# Fitting an antibody Fv to an acyl carrier protein

An exposed isoleucine, set among acidic side chains, marks this site on an acyl carrier protein from Bacillota. The binder is an antibody Fv. Every structure and binding outcome here is a prediction, with no laboratory measurement behind it.

Target sequence: MNQQIEQKVKKLLGEVLGIEDPLNEIRMDSDLIDDLAAESIDFIDIGFRLEKDFNLGKISMSDIFTPYLRDESSHDENKKLKNEKLEELKKYAHIKDDLLDEIERTKNSRALLKVKNLVYFVDWKLSNG

Starting Fv: VH: DVQLQESGPSLVKPSQTLSLTCSVTGDSVTSRTWSWIRKFPGNRLEYMGYVLSLGNTLYNPSLKSRISITRDTSKNQYYLDLNSVTTEDTATYYCANHRGEYWGQGTLVTVSA VL: DIVLTQSPATLSVTPGNSVSLSCRASQSDEFFVHWYQQKSHESPRLLIKAVSRLMSGIPSRFSGSGSGTDFTLSINSVETEDFGMYFCQQDFLDTRTFGGGTKLEIK

Computed backbone of the complex, before any changes:
Amino acid sequence: MNQQIEQKVKKLLGEVLGIEDPLNEIRMDSDLIDDLAAESIDFIDIGFRLEKDFNLGKISMSDIFTPYLRDESSHDENKKLKNEKLEELKKYAHIKDDLLDEIERTKNSRALLKVKNLVYFVDWKLSNG
Amino acid sequence: DVQLQESGPSLVKPSQTLSLTCSVTGDSVTSRTWSWIRKFPGNRLEYMGYVLSLGNTLYNPSLKSRISITRDTSKNQYYLDLNSVTTEDTATYYCANHRGEYWGQGTLVTVSA
Amino acid sequence: DIVLTQSPATLSVTPGNSVSLSCRASQSDEFFVHWYQQKSHESPRLLIKAVSRLMSGIPSRFSGSGSGTDFTLSINSVETEDFGMYFCQQDFLDTRTFGGGTKLEIK
């Protein structure tokens, strides 16, 4: 685990979301929306902050969270992610096995909204330029 | 501890630019996303736009090229400029953080000849 | 565009009684509905964030519920200080939409 990246991401989230003690209040499993109450504009701000704080170059939210999260055609009538899209997630190098296993078990792509996915993305991006 | 205060003219003539200042105390203007909201006669609220923590801006499409939101980090202020106003821009204007936790008191701006 | 329809437009209530205010969104998304109170000559005051999260300092007689496109603000045992305007608001992408409001007034 890269503790330096984790701490910087948590501090960044604290600034964006107004969380006073982010290292103690934010968990790697925290859901950005359900647990931390992120709003849509916050995701745009997080993206710009990640670009600046880690010198990542231009990134998009689809690079981190995939285009499938909000895509109705990627989900069935019960709001479960379709199996073909589960296989597509494996093509994203930053999405670690713990997240993939959870999504496969639950068919719930919301696991991509966890803080650890941001940390995984930053770590991957810094390693692969 | 965060406080916001709007300042600017209360009367603006049609076709002129409405310019308002929000003074922020208790926090840095670079630490949050800040917004302008207005309330029309008849109690309709409208978000006008935002300035993000890094200075990027996002505007309500209905205001398109008429709106500009800027900031001055040395004065800890952010600004609203609304060009080419008409009487339909008569409203109470509020500055607030985007999360809605802190609001200024509001300032009524009347647009009339 | 998301349209938020609040009903009723005006709700008359005797203090001590309980009320529910309705907010209906024209479409569903993943971001939550929030509730604001605005009394005459005051700024809006955030009551409830993310459907049901009561803000610090707001009395426990306020509560929120709902999912999908239907959301409710409930006030249990209305007090005289509660009269005023109530707005729902939904954040969708980089835009924010307020409902038209419900005026809560003394019966």

H: and L: mark the binder's heavy and light chains, and unprefixed residues belong to the target. Numbering runs sequentially along each chain, following no antibody scheme. Each candidate is made from the working design, the best so far.

## 1. L:Asp91Gly

L:Asp91 in CDR-L3 hydrogen-bonds to Ser40 but lies near the like-charged Glu39. Does glycine compromise binding relative to the starting design?

Prediction: Yes, it compromises it. Glycine only grazes both residues. Despite new contacts elsewhere, losing the Ser40 bonds seems to outweigh any relief from repulsion.

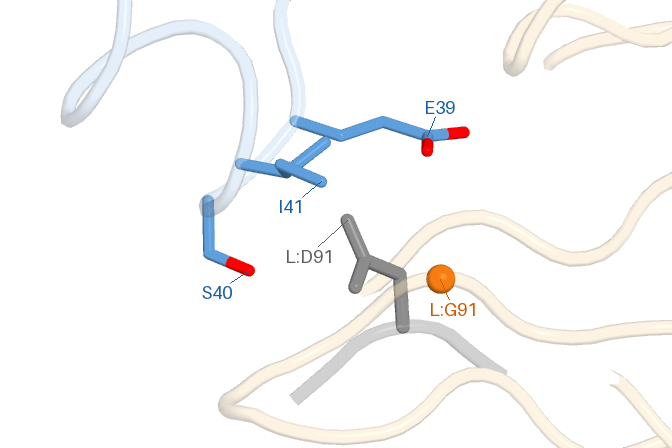
L:Asp91Gly, with the old side chain gray, the new residue orange, and target Glu39, Ser40 and Ile41 blue. Dashes in these pictures mark polar contacts in a single prediction; some don't hold up in repeat predictions, and the text doesn't count them.

## 2. H:Leu52Phe

H:Leu52 in CDR-H2 rests against Ile41, Asp45 and Phe48. How does the phenylalanine candidate stack up against the working design?

Prediction: Ahead of it, and the mutation is carried forward. The ring keeps those contacts and reaches Ile44, probably covering this largely hydrophobic helix face more fully. Elsewhere, L:Phe92 gains contacts with Ser40 and Arg70.

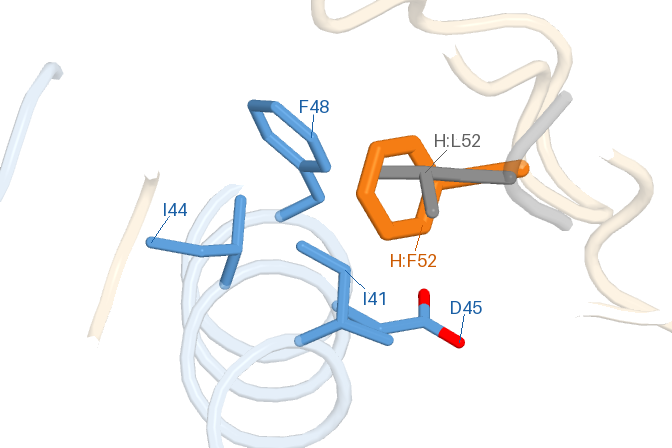
H:Leu52Phe with Ile41, Ile44, Asp45 and Phe48.

## 3. L:Asp29Val

L:Asp29 in CDR-L1 has no lasting contact with the target. Is valine bad news for binding?

Prediction: Yes, binding suffers. Valine finds no partner either, and L:Phe92 loses its backbone hydrogen bond to Ser40. Direct contacts do not explain the result, though loop shape might.

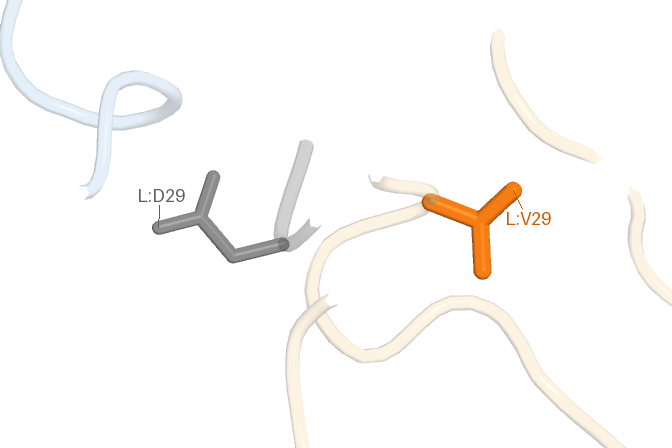
L:Asp29Val, with the old binder overlaid on the new pose and no target residue near enough to draw.

## 4. H:Thr33Ser and H:Leu58Ile

H:Thr33 in CDR-H1 brushes Asp45, while H:Leu58 in CDR-H2 leans on Ile41. Do these mutations compromise binding?

Prediction: Yes, severely. Serine still brushes Asp45, but isoleucine meets Ile44 instead of Ile41, and the bond from L:Phe92 to Ser40 disappears. Altered branching may spoil the hydrophobic fit, although neither mutation is tested alone.

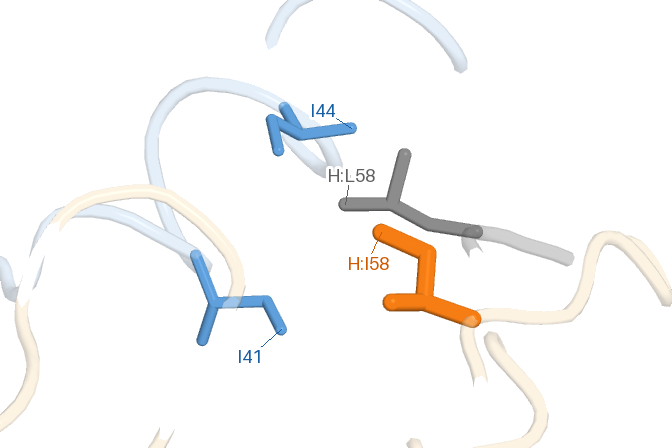
H:Leu58Ile with Ile41 and Ile44.

## 5. H:Thr33Leu and L:Phe92Leu

H:Thr33 lies just within reach of Asp45. In CDR-L3, L:Phe92 touches Arg70 and bonds to Ser40 through its backbone. How does a candidate with leucine at both positions compare?

Prediction: It falls behind the working design. H:Leu33 settles against Ile41 and Asp45, while L:Leu92 keeps Arg70 but loses the Ser40 bond. That loss may outweigh the added packing, but either mutation could be responsible.

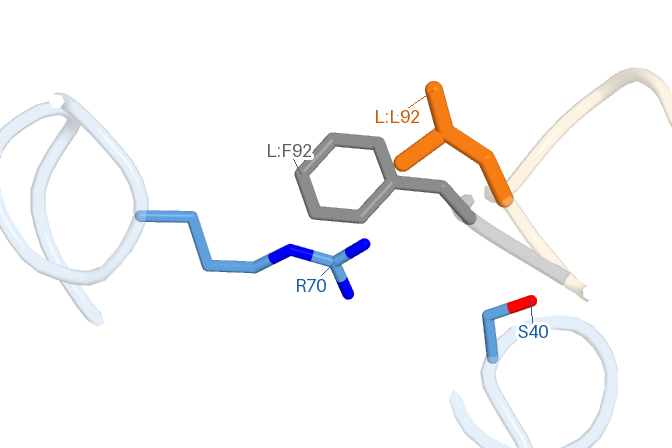
L:Phe92Leu with Ser40 and Arg70.

## 6. H:Leu54Trp

H:Leu54 in CDR-H2 nestles among Phe48, Arg49 and Lys52. Is tryptophan bad news for binding?

Prediction: Yes, binding weakens. Tryptophan contacts Asp45 and Phe48, leaving Arg49 and Lys52, and H:Asn56 parts from Phe48. The indole may be too bulky to lie where leucine does.

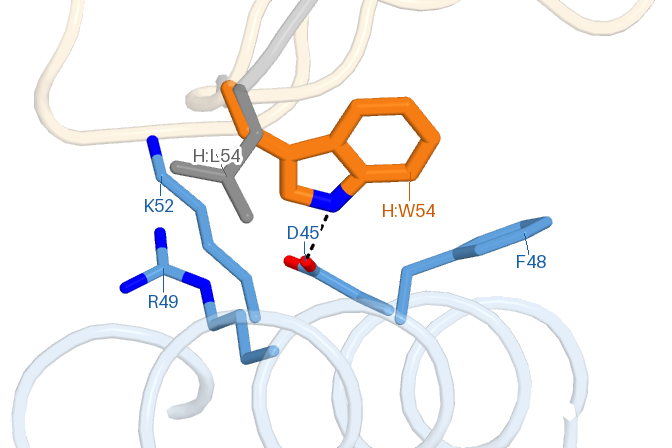
H:Leu54Trp with Asp45, Phe48, Arg49 and Lys52.

## 7. H:Leu58Lys and L:Asp29Glu

H:Leu58 touches Ile41, whereas L:Asp29 has no regular target partner. Do lysine and glutamate compromise binding relative to the working design?

Prediction: Yes, they do. The longer L:Glu29 forms a salt bridge with Arg70, but H:Lys58 loses hold of the target. The bridge plausibly fails to repay the lost hydrophobic contact, though the effects cannot be separated.

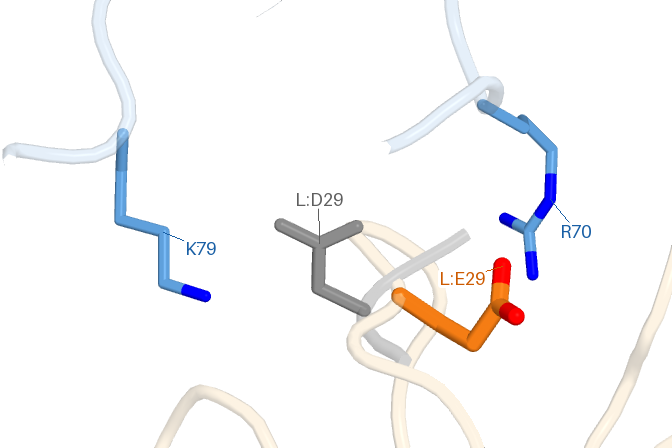
L:Asp29Glu with Arg70 and Lys79.

## 8. H:Arg99Glu

H:Arg99 in CDR-H3 forms salt bridges with Glu39 and Asp42 and hydrogen-bonds to the Val16 backbone. How does the glutamate candidate stack up?

Prediction: Behind the working design. Glutamate keeps none of these interactions, most likely because this acidic patch attracts a positive side chain and repels a negative one.

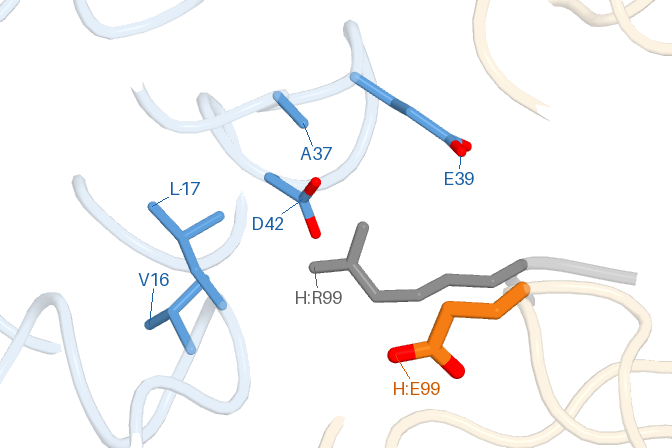
H:Arg99Glu with Val16, Leu17, Ala37, Glu39 and Asp42.

## 9. H:Phe52His and L:Leu93Ser

H:Phe52 covers Ile41, Ile44, Asp45 and Phe48. L:Leu93 in CDR-L3 touches Arg70 and makes a backbone hydrogen bond to Ser40. Is this pair of mutations bad news for binding?

Prediction: Yes, binding suffers greatly. The Fv cannot be placed reliably, so its new contacts are unknown. Both mutations make a nonpolar side chain polar, and either could undermine packing.

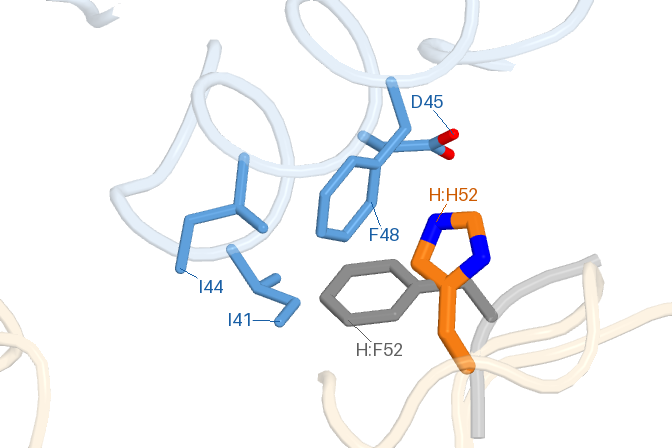
H:Phe52His with Ile41, Ile44, Asp45 and Phe48.

## 10. L:Arg53Lys and L:Phe92Gly

L:Arg53 in CDR-L2 skims Ile33, Asp34 and Ala37, while L:Phe92 contacts Ser40 and Arg70. Do lysine and glycine compromise binding?

Prediction: No, they improve it, and both join the working design. L:Lys53 makes no persistent contact. L:Gly92 gives up Arg70 but retains the backbone bond to Ser40, and neighboring L:Asp91 now rests against Glu39. Glycine may let the loop settle more comfortably, but neither mutation can take sole credit.

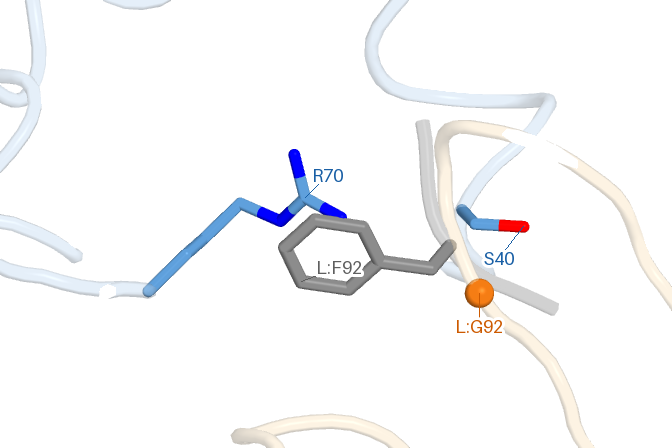
L:Phe92Gly with Ser40 and Arg70.

## 11. H:Tyr50Arg and L:Phe31Leu

H:Tyr50 in CDR-H2 presses against Ile41, and L:Phe31 in CDR-L1 lies among Ile33, Glu39, Ser40 and Phe43. How does this candidate stack up against the working design?

Prediction: Far behind it. No trustworthy arrangement of the complex emerges. Losing either aromatic ring could loosen the fit, and arginine would also bring charge to a hydrophobic contact.

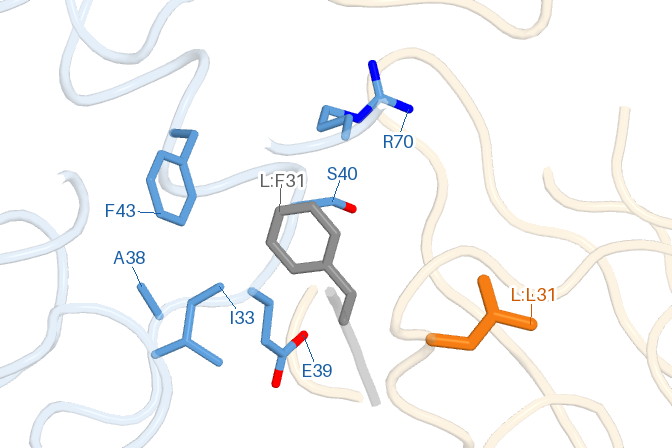
L:Phe31Leu overlaid on the earlier design's pose, with Ile33, Ala38, Glu39, Ser40, Phe43 and Arg70.

## 12. L:Gln27Asn

L:Gln27 in CDR-L1 makes glancing contact with Glu72. Is the shorter amide bad news for binding?

Prediction: Yes, binding declines. Asparagine's contact with Glu72 is similarly faint, which explains little. L:Phe31 loses its packing against Glu39 and Ser40, suggesting an indirect effect through the loop.

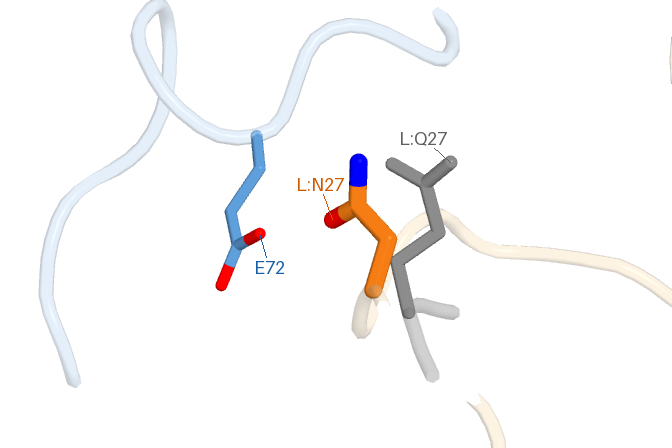
L:Gln27Asn with Glu72.

## 13. H:Tyr50Arg and L:Lys49Glu

H:Tyr50 contacts Ile41, and the framework residue L:Lys49 forms a salt bridge with Glu39. Do these mutations compromise binding?

Prediction: Yes, by a wide margin. The complex is too uncertain for contacts to be read. Glutamate would be expected to repel Glu39. H:Tyr50Arg, shared with candidate 11, is also suspect but is not isolated in either.

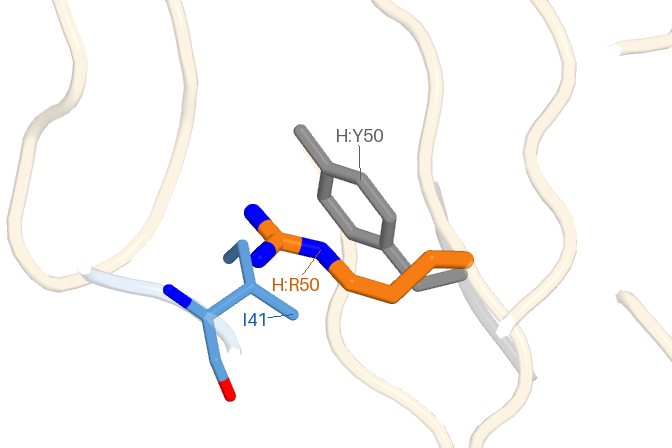
H:Tyr50Arg overlaid on the earlier design's pose, with Ile41.

## 14. L:Asp91Gly

L:Asp91, now next to L:Gly92, still sits near Glu39 and hydrogen-bonds to the backbone and side chain of Ser40. How does the glycine candidate compare in this setting?

Prediction: It trails the working design. Only faint contact with Glu39 and Ser40 remains, and H:Arg99 loses its salt bridges. Together with candidate 1, this suggests that aspartate helps anchor the interface.

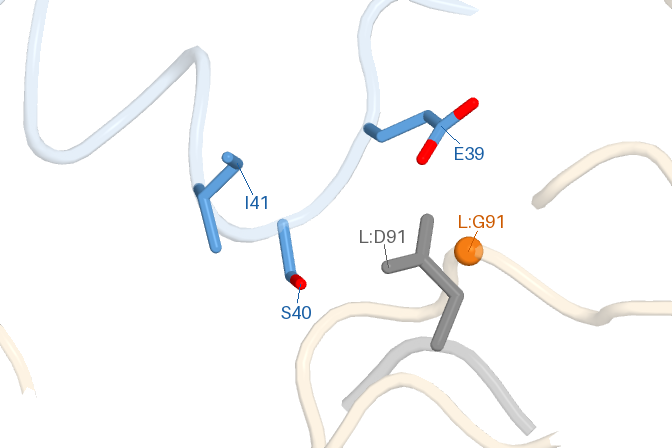
L:Asp91Gly with Glu39, Ser40 and Ile41.

## 15. H:Leu54Asn

H:Leu54 lies against Phe48, Arg49 and Lys52. Is asparagine, polar and similar in size, bad news for binding?

Prediction: Yes, binding suffers. Asparagine retains only Phe48, and although new hydrogen bonds form nearby, H:Arg99 loses its bridge to Glu39. Tryptophan also gives up Arg49 and Lys52, so leucine's fit against their hydrocarbon stems probably matters.

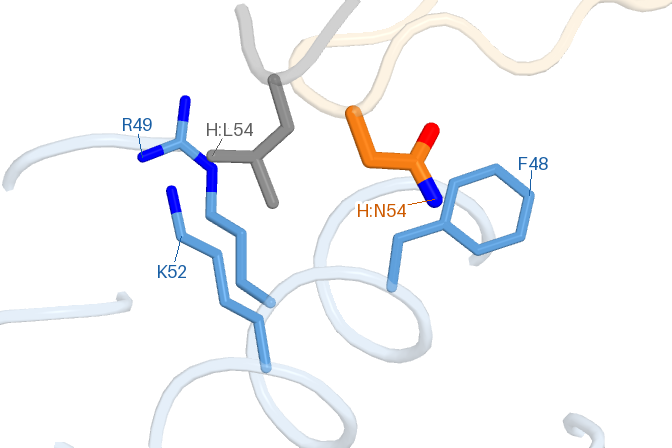
H:Leu54Asn with Phe48, Arg49 and Lys52.

## 16. L:Gly92Gln and L:Leu93Phe

L:Gly92 bonds to Ser40 through its backbone, and L:Leu93 touches Ser40 and Arg70. Does enlarging both compromise binding?

Prediction: Yes, it does. L:Gln92 loses the hydrogen bond and only skims Ser40 and Arg70, while L:Phe93 meets Phe43 and Arg70. Bulk at either position may draw the loop away from Ser40.

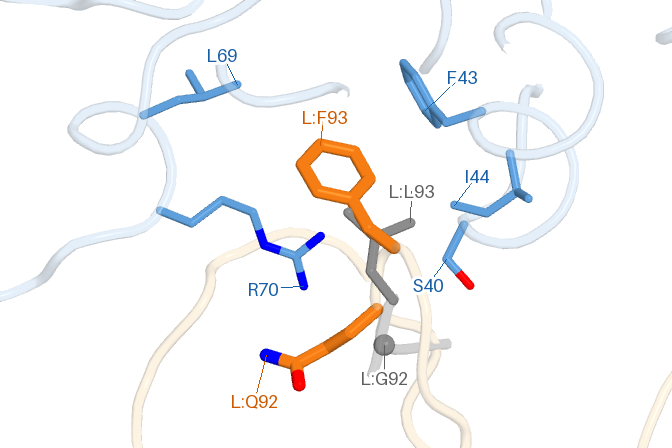
L:Gly92Gln and L:Leu93Phe with Ser40, Phe43, Ile44, Leu69 and Arg70.

## The final design

Candidate 10 is the best overall, carrying H:Leu52Phe, L:Arg53Lys and L:Phe92Gly. It is predicted to bind far better than the starting Fv, with moderate confidence in the modelled interface.

Final Fv: VH: DVQLQESGPSLVKPSQTLSLTCSVTGDSVTSRTWSWIRKFPGNRLEYMGYVFSLGNTLYNPSLKSRISITRDTSKNQYYLDLNSVTTEDTATYYCANHRGEYWGQGTLVTVSA VL: DIVLTQSPATLSVTPGNSVSLSCRASQSDEFFVHWYQQKSHESPRLLIKAVSKLMSGIPSRFSGSGSGTDFTLSINSVETEDFGMYFCQQDGLDTRTFGGGTKLEIK

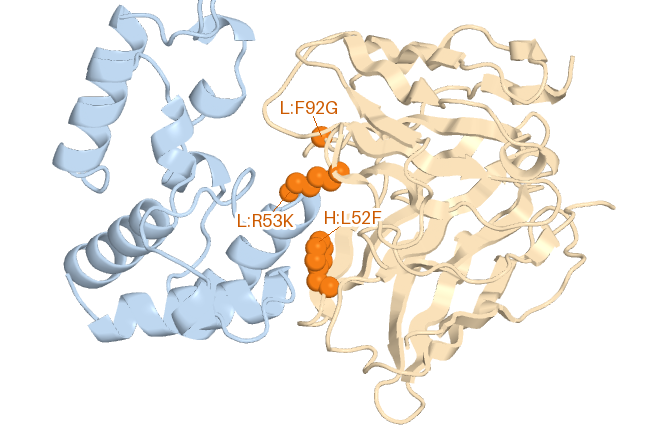
The final complex, with the target pale blue, the binder pale orange, and side chains that differ from the start as orange spheres.

## What this target wants

On the helix face bearing Ile41, Ile44 and Phe48, the predictions favor well-fitted hydrophobic side chains: H:Phe52 over leucine, and H:Leu54 over tryptophan or asparagine. They also support keeping H:Tyr50, H:Leu58 and, beside Ile33 and Phe43, L:Phe31, though only through paired mutations.

At Glu39 and Asp42, they favor positive partners, most clearly H:Arg99, with L:Lys49 and L:Arg96 also bridging to Glu39. At Ser40, they favor hydrogen bonds from L:Asp91 and the backbone of L:Gly92. The acidic L:Glu30 and L:Asp94 pair with Arg70 in the final model but are untested.

The predictions argue against reversing charges at the acidic patch, making hydrophobic contacts polar, or crowding CDR-L3. Even conservative mutations at the rim can lower predicted binding, and a new contact does not guarantee a gain.